The target is an ABM domain-containing protein from Marinomonas: MYVITVVFIVYQENMEEFSTLVNKQAVDSLTKESECHLFDVAVGEGNGTTVPFFLYEIYSTKASFDAHLASDHFSDFSDKTASMVVKKDVQAWNKIN

The starting binder is a nanobody, numbered sequentially along its chain: QVQLVESGGGLVQAGASLRLSCAASGSYFDSPYIVMGWYRQAPGKQRELVAAIAIETGVTNYADSVKGRFTISRDRAKNMVYLQMNSLKPEDTAVYYCNFRLYLIPTDYNSWGQGTQVTVSS

Co-folded model of the target and the binder:
């Protein structure tokens, strides 16, 4: 299985709206994509200016992840959150168990 | 920067076909996480996704309203993306925009063409 990890660094003032949008993205991914098997979201401790969010996602294959990137719900999420995010770090892994 | 130029729009009768083309130029085409696609906007409506394609793998996605009628494709050698639109309906009338997105970099990149008008008369 193909694993994706994401760390979003989010402006503190956008934390609540970003949390709502990323949770909707998690629900949409799990309900609309048969090849998305897990989509967990965690929030870290902020520093007064920014707040980190961690995403852990599992897809059947890299092509399954490309289908996620090509989806309407992902492009909608990206558009709506663009001004809320300082930066992100995305990494891909192959699951060994 | 990525520049996008659409062509192929026009006025047609219901049931006809059109093929839209999007020529892309710029320095981002070596990334494995490029998604290109077509959006449309009718007067008084929000812009909506029509079709998208992941450039590396060719994986596609379509809006429900166009499934079975429209086909997105790409020519990586020519940096072109196409939208074949068959069985056109009056409700397909809109300005069609080519879109280029680069994901999985620290800040997502998003670029738009100027648009091409498609008008379908009954």
């Amino acid at each position: 299985m193909y694993v994706i990890t994401v760390v979003f660094i989010v402006y503190q003032e956008n934390m609540e709206e970003f949390s709502t949008l990323v949770n909707k993205q998690a629900v949409d991914s799990l309900t609309k994509e048969s090849e998305c098997h897990l989509f967990d979201v965690a929030v870290g401790e902020g520093n007064g200016t920014t707040v980190p969010f961690f995403l852990y996602e599992i897809y059947s294959t890299k092509a399954s992840f490309d289908a996620h990137l090509a989806s309407d719900h992902f492009s909608d999420f990206s558009d709506k959150t663009a001004s809320m995010v300082v930066k992100k770090d995305v990494q891909a892994w192959n699951k060994i168990n | 920067q990525v520049q996008l130029v659409e062509s192929g729009g026009g006025l047609v009768q219901a049931g006809a076909s059109l093929r839209l083309s999007c020529a892309a130029s710029g320095s981002y085409f070596d990334s494995p996480y490029i998604v290109m696609g077509w959006y449309r906007q009718a007067p008084g409506k929000q812009r909506e996704l029509v079709a998208a394609i992941a450039i590396e793998t060719g994986v596609t996605n379509y809006a429900d309203s166009v499934k079975g009628r429209f086909t997105i494709s790409r020519d990586r050698a020519k940096n072109m993306v196409y939208l074949q639109m068959n069985s056109l309906k009056p409700e397909d009338t809109a300005v069609y925009y080519c879109n280029f997105r680069l994901y999985l970099i620290p800040t997502d990149y998003n670029s738009w063409g100027q648009g091409t008008q498609v008008t379908v008369s009954s």

Every structure and outcome here is a model's prediction rather than an experimental result.

## Trial 1

Is lysine in place of both the binder's Thr57 and Thr107 predicted to enhance binding, weaken it or be neutral?

Enhance it, so this becomes the baseline. In CDR3, Thr107 only grazes target Val86, whereas the longer lysine hydrogen-bonds to the backbone of target Val85. In CDR2, Lys57 gives up threonine's hydrogen bond to target Asp66. The contacts point toward Lys107, though neither replacement is tested alone.

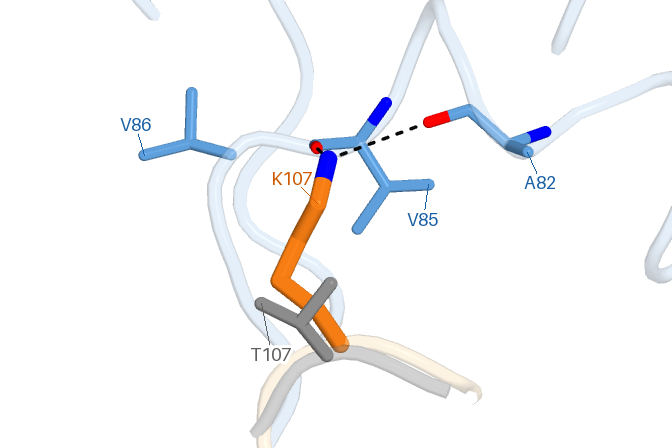
Lysine (orange) in place of Thr107 (gray), with target Ala82, Val85 and Val86 (blue). The close-ups each come from a single predicted structure, whose polar contacts are dashed; some don't hold up in repeat predictions, and the text doesn't count them.

## Trial 2

With aspartate in place of Arg101, is predicted binding tighter or looser than the baseline's?

Far looser, with no reliable pose. Arg101, in CDR3, rests against target Ser75 and forms a salt bridge with Asp79. Aspartate probably turns that attraction into repulsion.

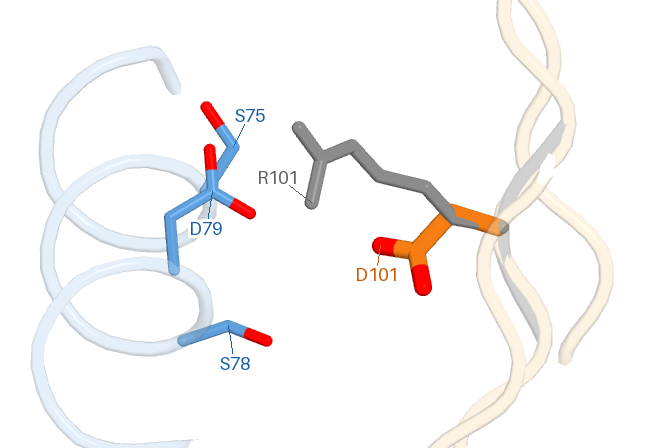
Aspartate in place of Arg101, overlaid on the earlier pose, with target Ser75, Ser78 and Asp79.

## Trial 3

How do aspartate in place of Glu56 and isoleucine in place of Tyr103 alter the modelled interaction?

They greatly diminish it, leaving the pose uncertain. Glu56 pairs with target Lys62, and Tyr103 lies against target Leu69 and Phe74. Aspartate keeps the charge, while isoleucine removes the ring, perhaps the greater disruption.

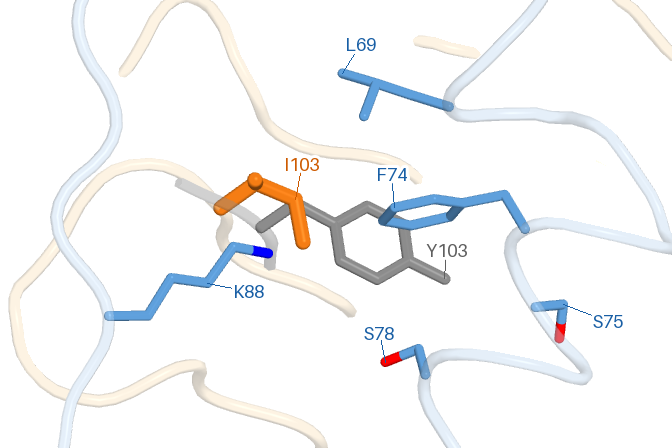
Isoleucine in place of Tyr103, with target Leu69, Phe74 and Lys88.

## Trial 4

Is predicted binding preserved with asparagine in place of Tyr33, tryptophan in place of Tyr103 and valine in place of Leu104?

No, it falls sharply. Asn33, in CDR1, still touches target Leu69 and adds a hydrogen bond to Lys62. Trp103 extends its contacts to target Ile4, Phe65 and Val90, but Val104 loses leucine's hold on Phe65, Leu69 and Val90. The contacts alone do not explain so large a drop.

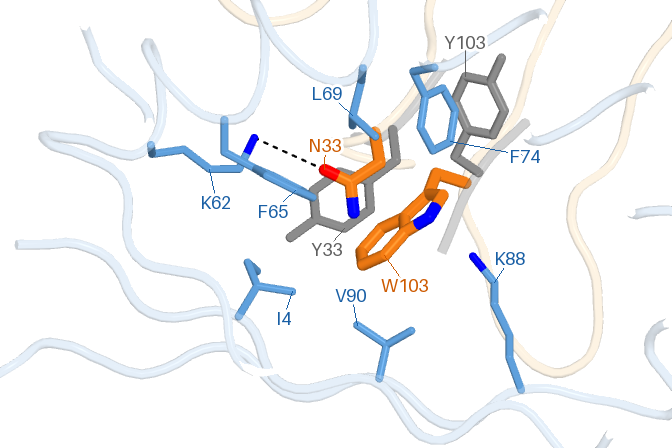
Tryptophan and asparagine in place of Tyr103 and Tyr33, with target Lys62, Phe65, Leu69 and Phe74.

## Trial 5

Would predicted binding suffer with aspartate in place of Glu56?

No, it improves, giving a new baseline. The salt bridge to target Lys62 survives, despite the like charge of target Asp66 nearby. The shorter side chain may draw the loops closer: binder Pro32 and Lys57 gain contacts with target Lys62, and binder Tyr33 with Phe65. This implicates isoleucine in trial 3.

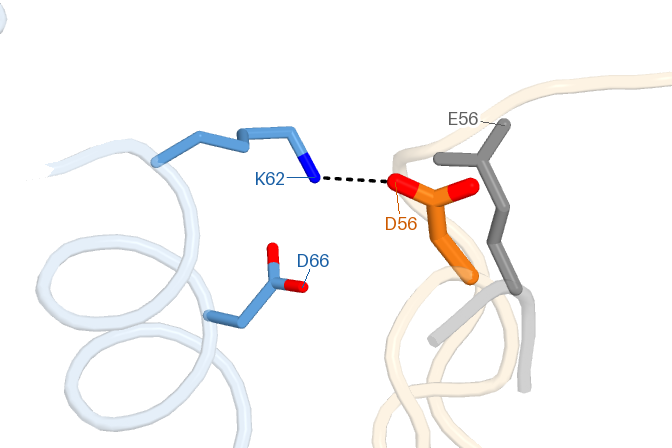
Aspartate in place of Glu56, with target Lys62 and Asp66.

## Trial 6

What is the predicted effect on affinity of tyrosine in place of Arg101 and glycine in place of Tyr103?

It is strongly detrimental, and no dependable pose emerges. Tyrosine lacks the charge to pair with target Asp79, and glycine has no side chain to cover target Leu69 and Phe74.

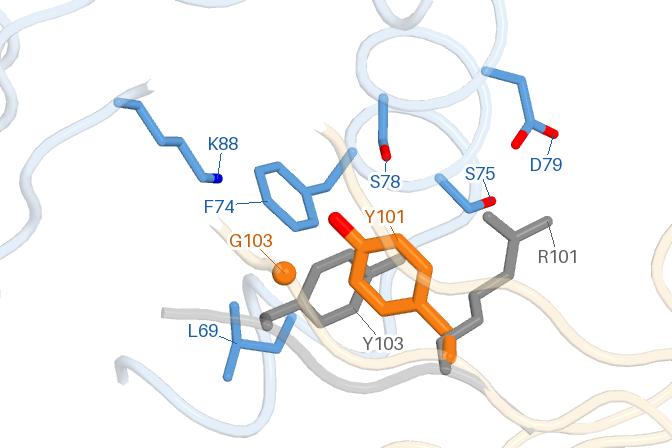
Tyrosine and glycine in place of Arg101 and Tyr103, overlaid on the earlier pose, with target Leu69, Phe74 and Asp79.

## Trial 7

Do leucine in place of Asp56 and asparagine in place of Asp108 tighten or loosen predicted binding?

They loosen it greatly. Leu56 loses the salt bridge to target Lys62 and finds no steady partner. Asn108 trades the salt bridge with target Lys88 for a hydrogen bond and releases Ser78. Both lysines lose a countercharge, and either loss could matter.

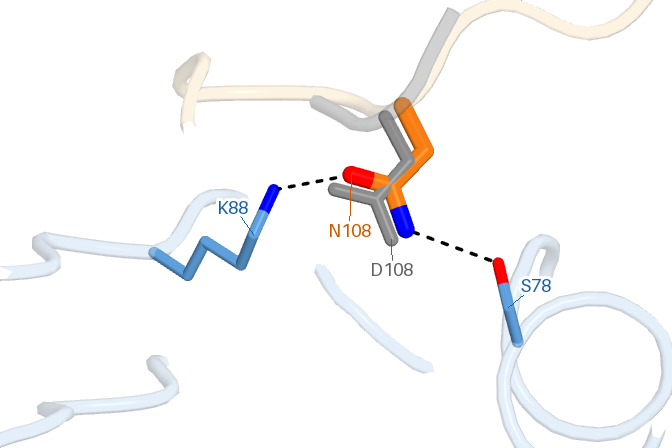
Asparagine in place of Asp108, with target Ser78 and Lys88.

## Trial 8

How does the modelled interaction respond to threonine in place of Lys57 and proline in place of Lys107?

It is diminished. Thr57 recovers its hydrogen bond to target Asp66, but Pro107 loses the one to Val85, and binder Pro106 loses its backbone bond to target Lys88. Rigid proline, lacking a backbone NH, may distort this stretch of CDR3.

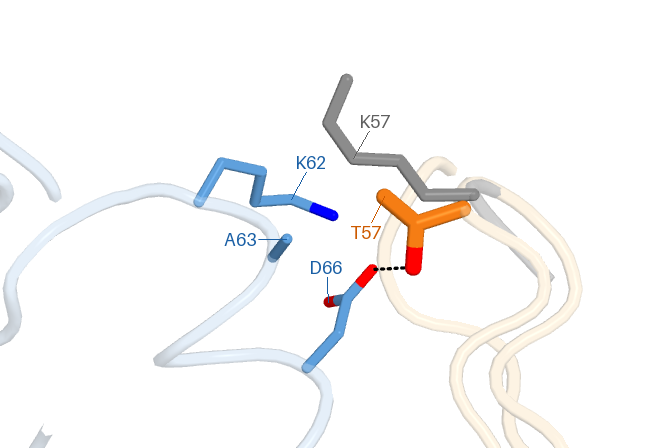
Threonine in place of Lys57, with target Lys62, Ala63 and Asp66.

## Trial 9

Does predicted binding hold with leucine in place of Asn61, tryptophan in place of Leu104 and glutamate in place of Pro106?

No, it is reduced. Leu61 still touches target Ala70 but cannot make asparagine's hydrogen bond to its backbone. Trp104 leaves target Leu69 while reaching Ile4, Gln91 and Ala92, and Glu106 keeps the backbone bond to target Lys88. The broader packing may not repay the lost contacts.

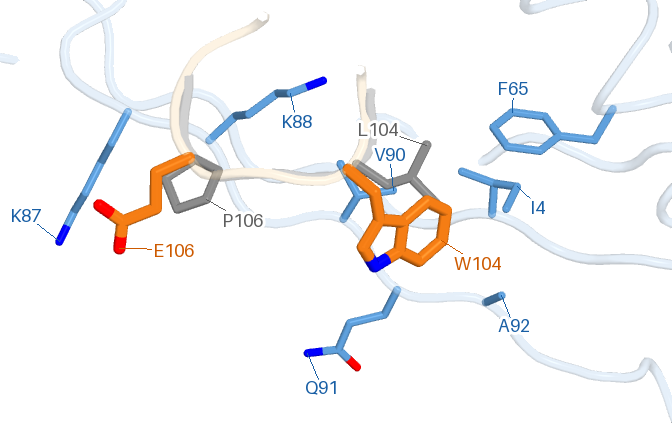
Tryptophan and glutamate in place of Leu104 and Pro106, with target Ile4, Phe65, Lys88 and Val90.

## Trial 10

Would glycine in place of Arg101 and phenylalanine in place of Tyr103 hurt predicted binding?

Yes, severely. The binder adopts a different pose: Gly101 has no lasting contact, and Phe103 leaves target Leu69 and Phe74 for Phe54. Since the ring is retained, losing the salt bridge to target Asp79 is the likelier cause.

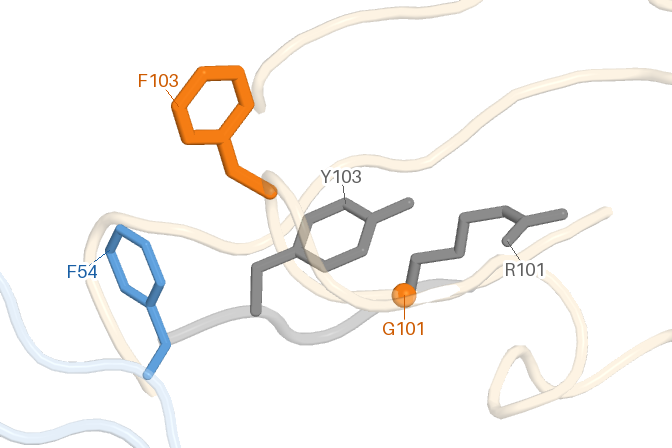
Phenylalanine and glycine in place of Tyr103 and Arg101, with the old binder overlaid on the new pose, beside target Phe54.

## Trial 11

How would you classify the predicted effect of phenylalanine in place of Ala54 and leucine in place of Val59?

Strongly detrimental, with no convincing pose. These small CDR2 residues fit against a target helix, Ala54 at Asp66 and Val59 at Ala63, Asp66 and Ala67. There is probably too little room for the added bulk.

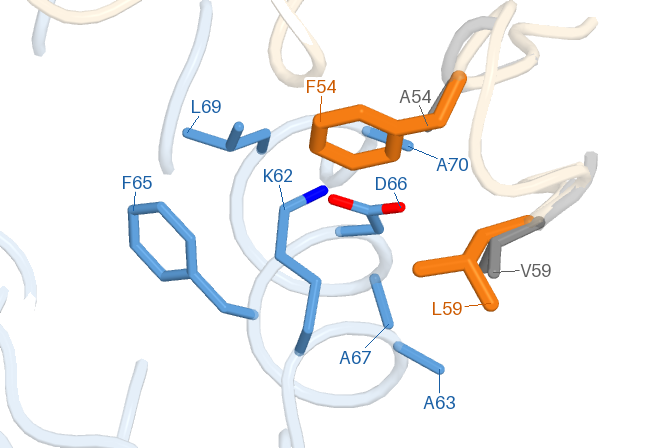
Leucine and phenylalanine in place of Val59 and Ala54, overlaid on the earlier pose, with target Ala63, Asp66 and Ala67.

## Trial 12

With lysine in place of Arg101 and aspartate in place of Tyr103, is the binder expected to hold more tightly or more loosely?

Much more loosely, and its placement is uncertain. Lysine keeps the positive charge that pairs with target Asp79, but aspartate offers a charge to hydrophobic target Leu69 and Phe74, probably a poor match.

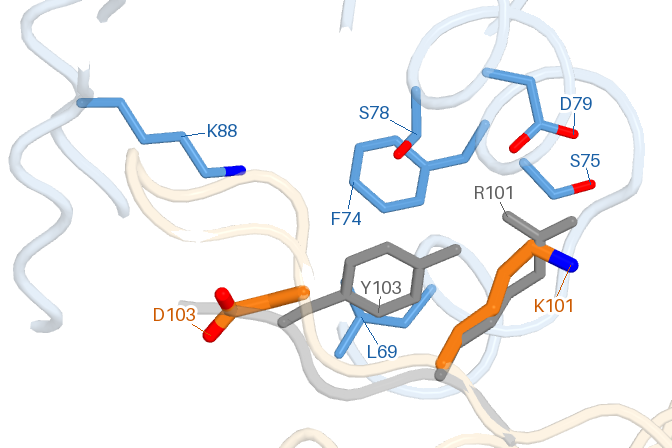
Lysine and aspartate in place of Arg101 and Tyr103, overlaid on the earlier pose, with target Leu69, Phe74 and Asp79.

## Trial 13

What does lysine in place of Arg101, on its own, do to the modelled interaction?

It greatly diminishes it. Lys101 hydrogen-bonds to target Ser75 but misses the salt bridge to Asp79. Positive charge is apparently not enough: arginine's reach and broad guanidinium group seem necessary.

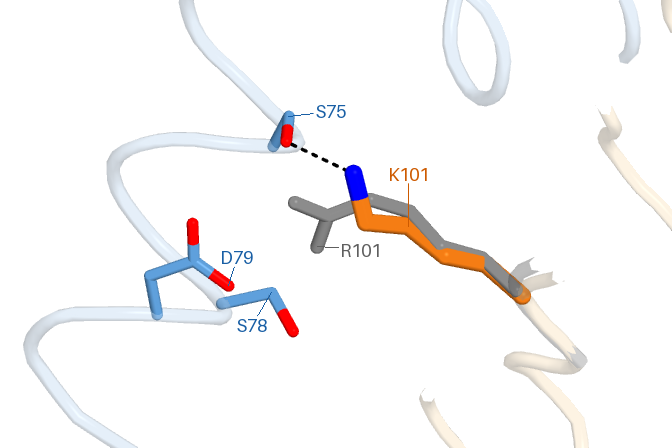
Lysine in place of Arg101, with target Ser75, Ser78 and Asp79.

## Trial 14

Is predicted binding maintained with threonine in place of Val35 and glutamine in place of Leu104?

No, it declines. Thr35, in CDR1, keeps target Ala70 but loses Leu69. Gln104 leaves target Phe65, Leu69 and Val90, although binder Tyr103 partly fills in. Both replacements put polar groups where hydrophobic ones met the target, which may explain the decline.

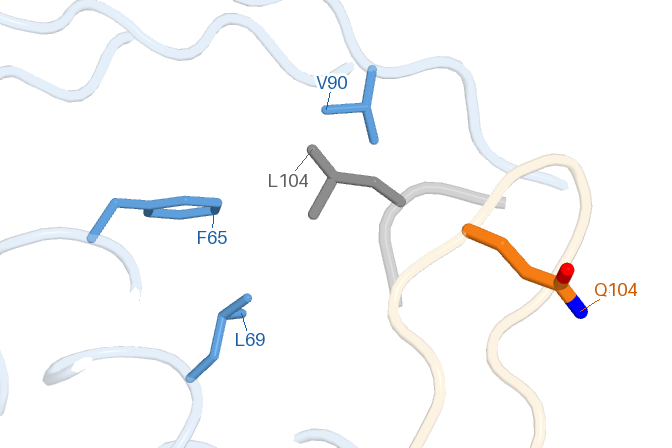
Glutamine in place of Leu104, with target Phe65, Leu69 and Val90.

## Trial 15

Would threonine in place of Tyr33 and isoleucine in place of Tyr103 weaken predicted binding?

Yes, greatly, and no credible pose is found. Tyr33 hydrogen-bonds to target Tyr2 and lies against Lys62, Phe65 and Leu69, while Tyr103 covers target Leu69 and Phe74. Smaller, branched side chains probably cannot span this surface.

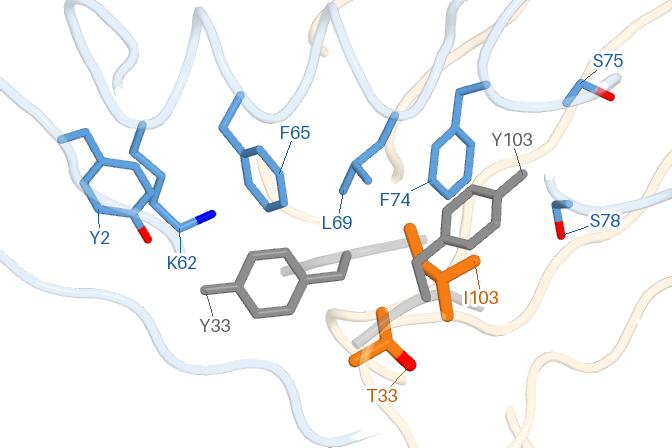
Threonine and isoleucine in place of Tyr33 and Tyr103, with target Tyr2, Phe65, Leu69 and Phe74.

## Trial 16

Are threonine in place of Lys57, glycine in place of Ile105 and serine in place of Pro106 together predicted to be enhancing, neutral or detrimental?

Enhancing, and all three join the baseline. Thr57 regains its hydrogen bond to target Asp66. Ile105 only brushes target Lys88, but Gly105 bonds to it through the backbone, as does binder Tyr103 now, and Ser106 keeps proline's backbone bond. A more flexible loop may settle better here, even though binder Leu104 loses its packing. The credit cannot be divided, but Thr57's presence casts further suspicion on proline in trial 8.

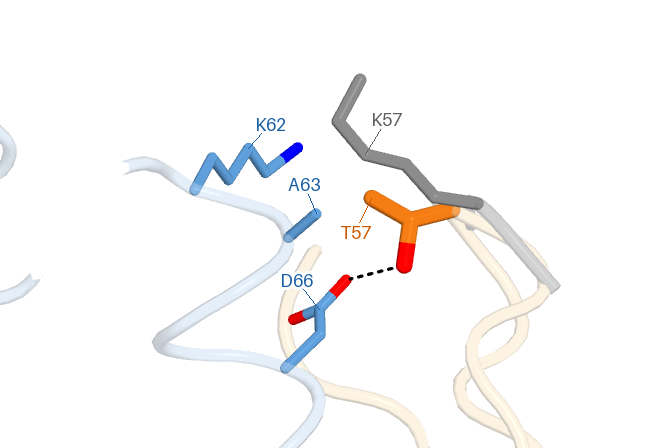
Threonine in place of Lys57, with target Lys62, Ala63 and Asp66.

## Trial 17

Does serine in place of both Tyr103 and Leu104 make predicted binding tighter or looser?

Far looser. Ser103 hydrogen-bonds to target Lys88 but abandons Leu69 and Phe74, Ser104 makes no stable contact, and binder Gly105 loses its bond to Lys88. Leu104 has little contact left to lose, so the missing ring is the likelier cause.

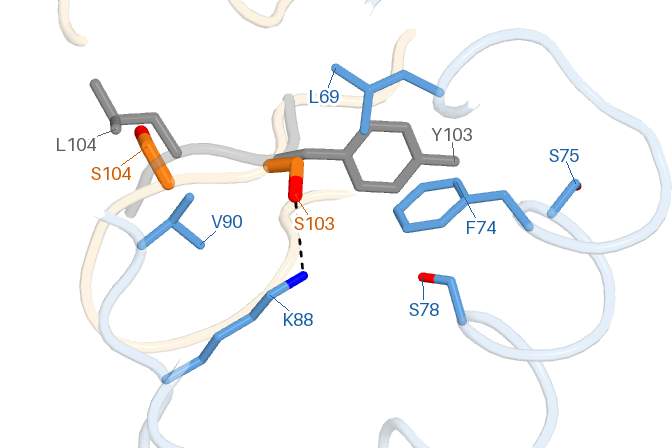
Serine in place of Tyr103 and Leu104, with target Leu69, Phe74, Lys88 and Val90.

## What the target wants

The best design comes from trial 16 and is predicted to bind far better than the start, with a confidently modelled interface. It carries Asp56, Gly105, Ser106 and Lys107: QVQLVESGGGLVQAGASLRLSCAASGSYFDSPYIVMGWYRQAPGKQRELVAAIAIDTGVTNYADSVKGRFTISRDRAKNMVYLQMNSLKPEDTAVYYCNFRLYLGSKDYNSWGQGTQVTVSS

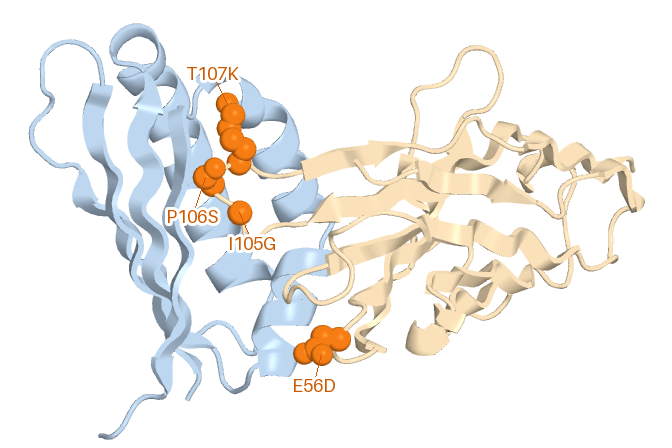
The final complex, with the target pale blue, the binder pale orange and side chains differing from the start as orange spheres.

In CDR3, the predictions favor Arg101 opposite target Asp79 and Tyr103 on target Leu69 and Phe74, although Tyr103 is never changed alone. They also favor Gly105 and Ser106 with backbone bonds to target Lys88, Lys107 reaching target Val85, and acidic Asp108 opposite Lys88.

In CDR1, they favor aromatic Tyr33 and hydrophobic Val35 against target Leu69. In CDR2, they favor the short acid Asp56 beside target Lys62, small Ala54 and Val59 against the helix, and Thr57 and Asn61 hydrogen-bonding to target Asp66 and Ala70.

Best avoided is replacing Arg101, even with lysine. On the evidence of combined replacements, the predictions also discourage losing Tyr103, neutralizing the two aspartates, crowding the helix and placing proline at binder position 107.